Antibody substitutions against an archaeal RNA polymerase subunit H protein

The starting design is an antibody Fv that sits on a largely acidic face of its target, an archaeal RNA polymerase subunit H/Rpb5 C-terminal domain-containing protein. Nothing here rests on measurement; structures and effects alike are predicted.

Target: MPEHEIKFNPLNHVLVPHHELVPIEMELEELSPWDLIRVDFDGTERLAKELLPKILITDPAIQALKEAEEREELLRAAEDDRDHPGLPAGWLADRVVKVTRPSPTAGLSVAYRLIVEGS

Starting design: VH: QVQLVQSGAEVKKPGSSVKVSCKASGGSFKKDSMSWVRQAPGQGLEYLGWIYPDSGFTKYNEKFKGRVTITADKSTSTAYMELSSLRSEDTAVYYCARIRLHVTFYIDKVYWGQGTMVTVSS VL: DVVMTQSPLSLPVTLGQPASISCRSSQSLVNRFGITALYWFQQRPGQSPRRLIYKASSRDSGVPDRFSGSGSGTDFTLKISRVEAEDVGVYYCMQSLQLLFTFGQGTKLEIK

Numbering runs sequentially along each chain. Antibody residues are marked VH or VL, and unmarked residues belong to the target. In the starting pose, CDR-H2 lies against the helix carrying Glu25, Met26 and Glu29. CDR-H3 reaches from Glu25 across to Pro88, Trp91 and Arg76, while CDR-L1 meets Ile24, Trp91 and Asp94. Each variant is compared with the reference, the best design so far.

1. How does VH F57A + VL L99Y rate as a change to binding? Harmful, by prediction. In the reference, VH Phe57 in CDR-H2 rests on Met26 and Glu29, and VL Leu99 in CDR-L3 touches Glu25. The variant has no reliable pose, and this comparison cannot separate the two substitutions. Neither is kept.

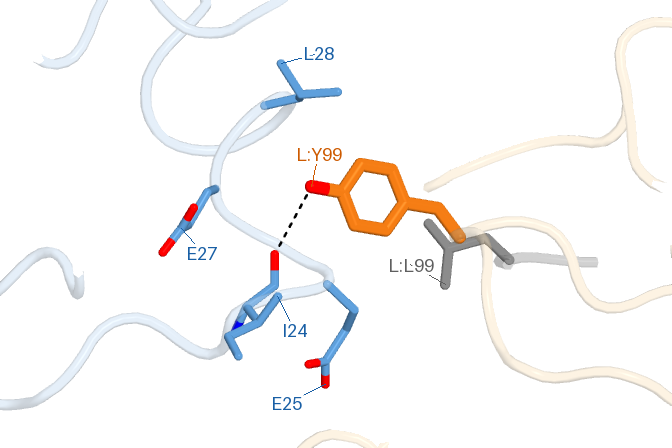
VL L99Y is shown with the old side chain in gray, the new one in orange, and target Ile24, Glu25, Glu27 and Leu28 in blue. Only one of the repeated predictions is pictured each time, with dashes for its possible hydrogen bonds; the text counts only contacts that most of the models share.

2. Would the antibody bind better or worse after VH V103H? Far worse, the prediction says. VH Val103 in CDR-H3 nestles against Glu69 and Trp91 and makes a backbone hydrogen bond to Arg95. The variant cannot be placed with confidence, but a larger, polar ring plausibly fits this spot poorly. Valine stays.

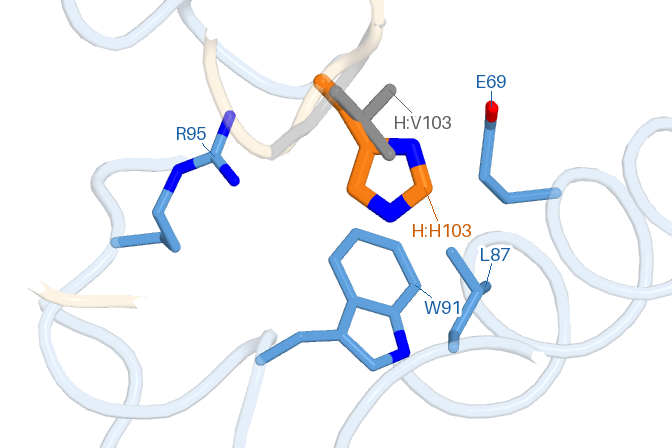
VH V103H is laid onto the earlier pose beside target Glu69, Leu87, Trp91 and Arg95.

3. Do you think VL R32W pushes affinity up or down? Predicted affinity goes sharply down. VL Arg32 in CDR-L1 touches Ile24, hydrogen-bonds to the Ala93 backbone and forms a salt bridge with Asp94, although positive Lys49 and Arg95 lie close. Tryptophan's position is uncertain, but it cannot supply that charge pairing, which may explain the loss. The reference stands.

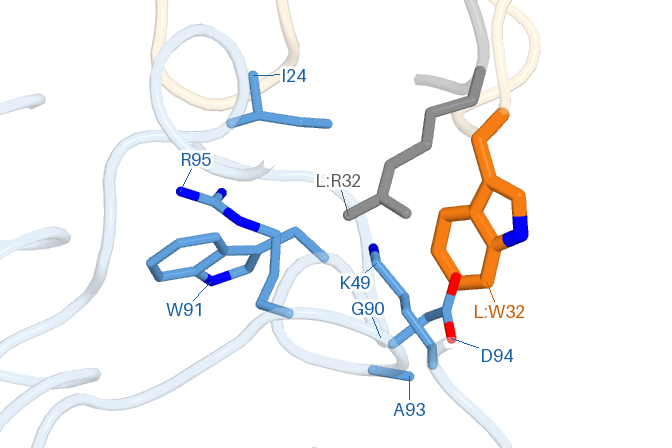
VL R32W appears with target Ile24, Lys49, Gly90, Trp91, Ala93, Asp94 and Arg95.

4. Is binding impaired by VH F57A alone? Yes, severely, as modelled. No dependable pose emerges, though alanine is presumably too short to cover Met26 and Glu29 as phenylalanine does. The milder loss in variant 1 suggests that VL L99Y offers some compensation there, by means we cannot see. The substitution is dropped.

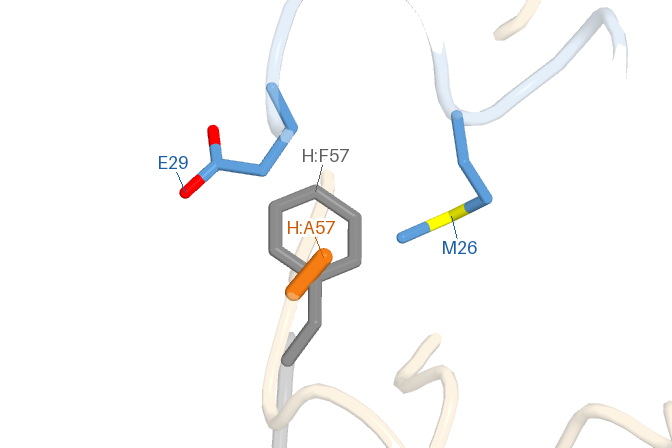
VH F57A is shown beside target Met26 and Glu29.

5. How would you rate VH T104N + VL R32L? Very harmful to predicted binding. VH Thr104 in CDR-H3 leans on Pro88, and VL Arg32 makes the polar contacts described above; what their replacements touch is unresolved. Losing the arginine would fit variant 3, but the asparagine may contribute too. Neither goes forward.

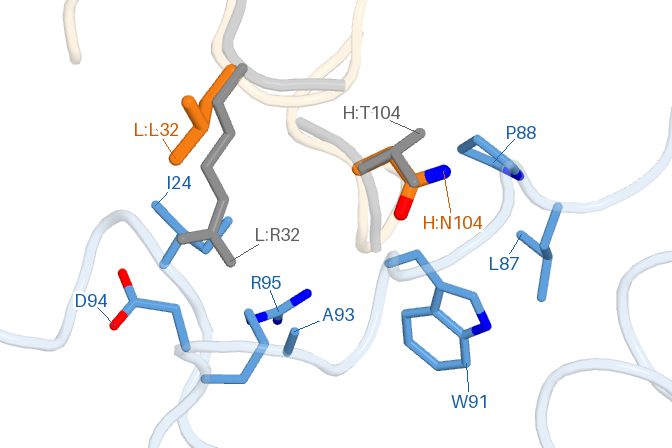
VH T104N + VL R32L is laid onto the earlier pose with target Ile24, Leu87, Pro88, Trp91, Ala93, Asp94 and Arg95.

6. Should we expect better or worse binding after VH T104I? Better, according to the prediction. Where threonine meets only Pro88, isoleucine reaches Leu87, Pro88 and Trp91, so a larger hydrocarbon side chain seems to suit this nonpolar patch. Elsewhere, VH Trp50 gains contact with Glu25, and VH Asp108 comes near the similarly charged Asp80. This variant becomes the reference.

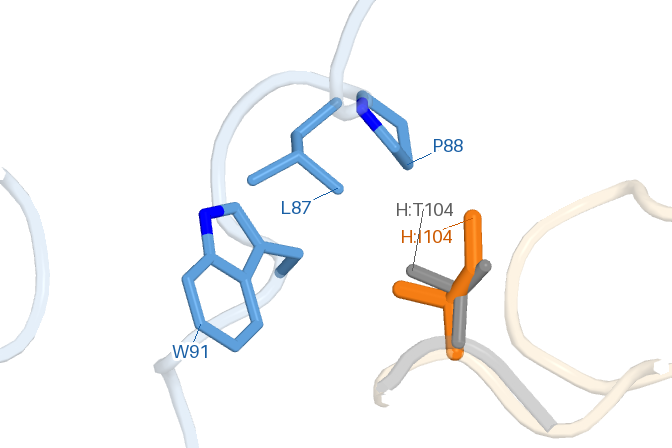
VH T104I appears with target Leu87, Pro88 and Trp91.

7. Which way does VH F105W move affinity? Down, and by a large computed margin. VH Phe105 in CDR-H3 lies against Ile24 and Glu25. Without a trustworthy pose for the variant, we can only infer that the bigger ring system lacks room beside this helix. The reference is unchanged.

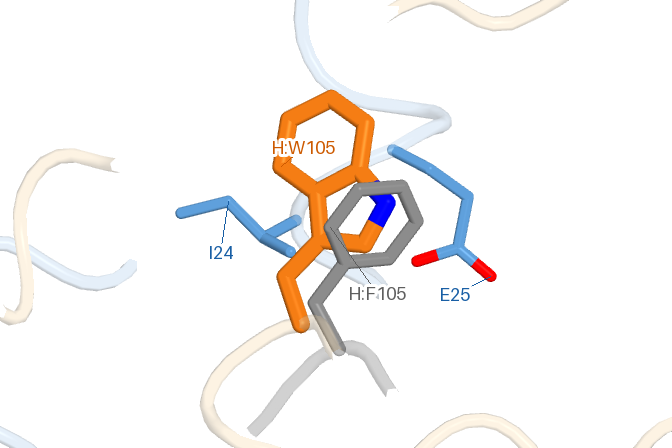
VH F105W is shown beside target Ile24 and Glu25.

8. Does VH F105G impair binding? Not at all; predicted binding is enhanced. Glycine scarcely grazes Ile24 and Glu25, and the surrounding contacts shift. VH Lys59 now meets Glu29, VH Leu101 meets Pro23, and VH Asp54 approaches the like charge of Glu20. VH Trp50 and VH Tyr52 leave Glu25, the latter giving up a hydrogen bond. Removing bulk, or freeing the backbone, may let the loops settle more comfortably. The glycine is carried forward.

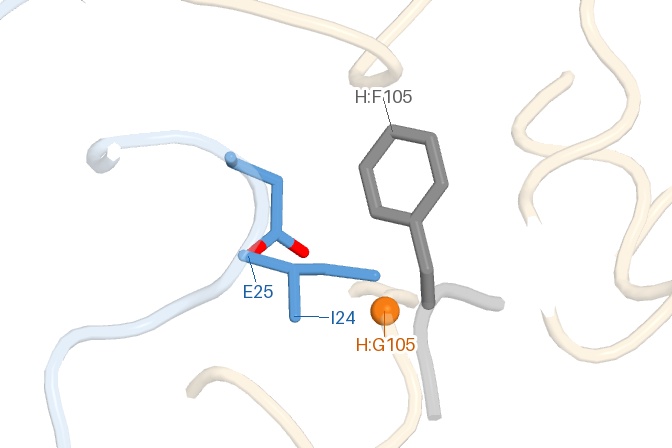
VH F105G is shown beside target Ile24 and Glu25.

9. What do you make of VH F57Y? It is most likely neutral for predicted binding. Phenylalanine here covers Met26, Glu29 and Glu30, whereas tyrosine retains only Met26. Perhaps covering the methionine is this position's main job. The reference stays as it is.

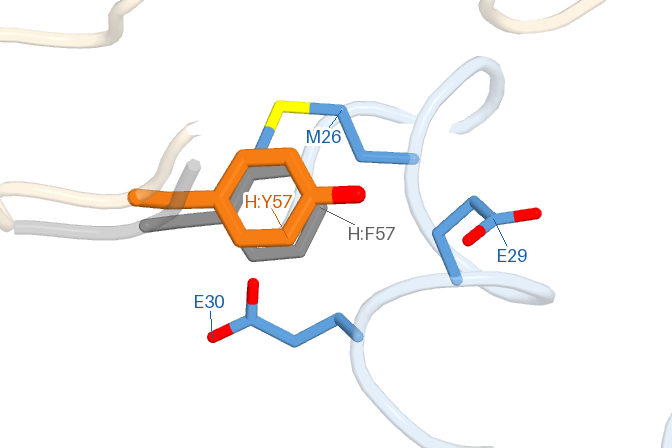
VH F57Y appears with target Met26, Glu29 and Glu30.

10. Would binding be better or worse with VH G105A? Worse, as computed. The added methyl group presses on Ile24, and VL Arg32 gains a hydrogen bond to the Ala93 backbone, but VH Leu101 loses Pro23 and VL Asn31 loses Ile24. Even a small side chain appears to disturb the arrangement that glycine allows, and glycine remains.

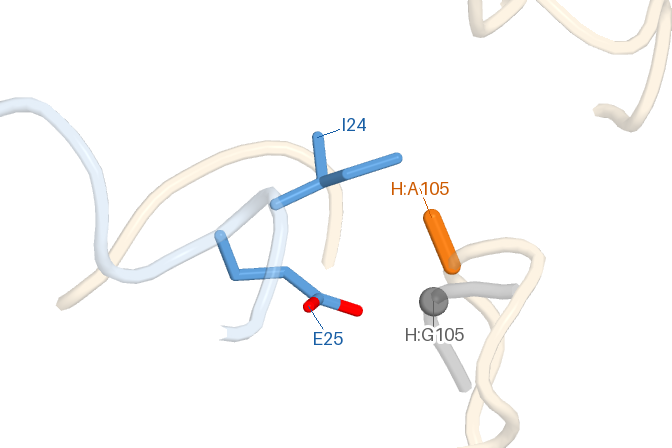
VH G105A is shown beside target Ile24 and Glu25.

11. In your opinion, does VH K59Y + VH V103I raise or lower affinity? Neither, the prediction suggests. In CDR-H2, tyrosine keeps lysine's contact with Glu29 but forfeits the salt bridge. Isoleucine keeps valine's contacts and adds packing against Leu21 and Arg95, while VH Leu101 loses Pro23. The two effects may cancel, or both may be small. Neither substitution is adopted.

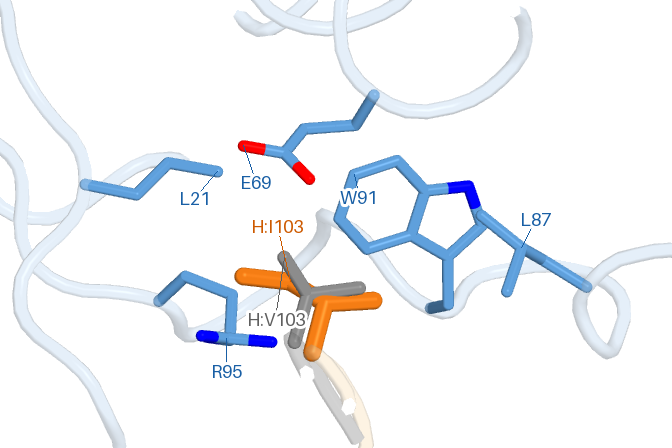
VH V103I appears with target Leu21, Glu69, Leu87, Trp91 and Arg95.

12. Is binding weakened by VH D54K + VH F57V? No, it is predicted to strengthen. VH Asp54 in CDR-H2 holds a negative charge near Glu20; lysine instead lies against that glutamate and forms a salt bridge. Valine, though smaller than phenylalanine, still meets Met26, Glu29 and Glu30, while VH Leu101 loses Pro23. Turning repulsion into attraction is a plausible explanation, but neither substitution is tested alone. Both enter the reference.

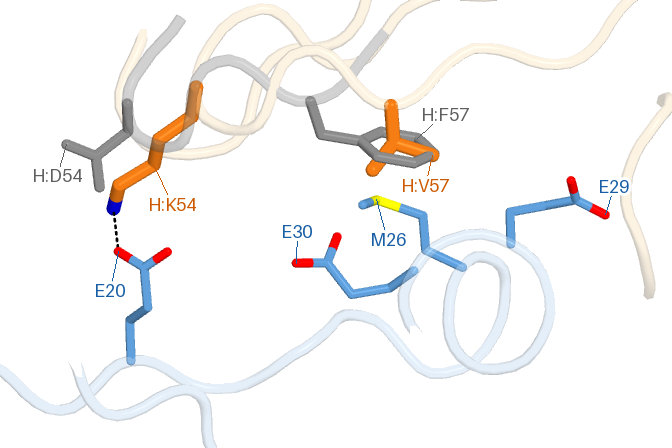
VH D54K + VH F57V is shown with target Glu20, Met26, Glu29 and Glu30.

13. How should we judge VH D108I? Harmful to modelled binding. VH Asp108 in CDR-H3 forms a salt bridge with Arg76, despite sitting near Asp80. Isoleucine touches Arg76 but cannot pair with its charge. VH His102 also stops packing against Arg76, and the salt bridges from VH Lys54 to Glu20 and VH Lys109 to Asp80 disappear. The aspartate seems to support a wider network, and it stays.

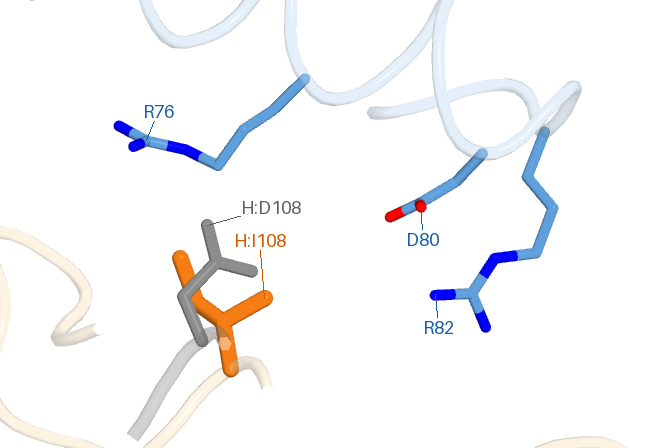
VH D108I appears with target Arg76, Asp80 and Arg82.

14. Does the antibody bind better or worse after VH V103P? Neither; predicted binding is similar. Proline keeps Leu87, Trp91 and the backbone hydrogen bond to Arg95, but lets go of Glu69. VH Lys31 loses its salt bridge to Glu69, and VH Val57 loses Met26. The contacts do not explain why these losses cost so little. The reference is retained.

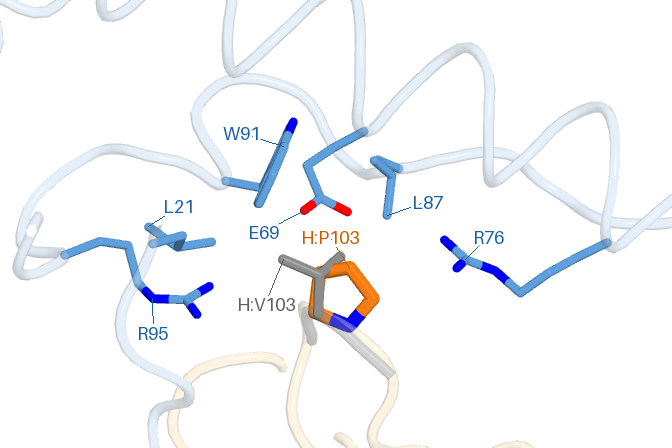
VH V103P is shown with target Leu21, Glu69, Arg76, Leu87, Trp91 and Arg95.

The best design overall is variant 12, which carries VH D54K + VH F57V + VH T104I + VH F105G. Its predicted binding is far better than the starting design's, and its interface is confidently modelled.

Final design: VH: QVQLVQSGAEVKKPGSSVKVSCKASGGSFKKDSMSWVRQAPGQGLEYLGWIYPKSGVTKYNEKFKGRVTITADKSTSTAYMELSSLRSEDTAVYYCARIRLHVIGYIDKVYWGQGTMVTVSS VL: DVVMTQSPLSLPVTLGQPASISCRSSQSLVNRFGITALYWFQQRPGQSPRRLIYKASSRDSGVPDRFSGSGSGTDFTLKISRVEAEDVGVYYCMQSLQLLFTFGQGTKLEIK

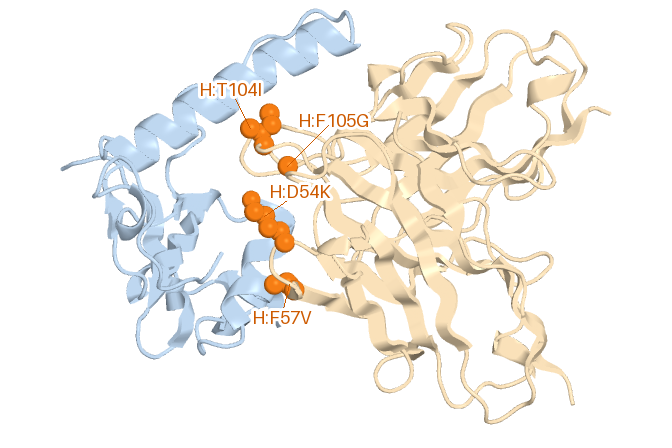
The whole final complex shows the target in pale blue and the antibody in pale orange, with side chains that differ from the start as orange spheres.

What, then, does this target want? The predictions favor matched charges around a nonpolar patch. VH Lys31 faces Glu69 and Glu72, VH Lys54 faces Glu20, VH Lys59 faces Glu29, and VH Lys109 faces Asp80. VL Arg32 pairs with Glu27 and Asp94, while VH Asp108 and VH His102 hold Arg76. Among these, single substitutions support VL Arg32 and VH Asp108 most directly.

Near Leu87, Pro88 and Trp91, the predictions favor isoleucine at VH 104 and a compact nonpolar residue at VH 103. They prefer glycine at VH 105 and enough side chain at VH 57 to reach Met26, with valine serving alongside VH Lys54. They advise against histidine at VH 103, alanine at VH 57, added bulk at VH 105, and hydrophobic replacements for VL Arg32 or VH Asp108.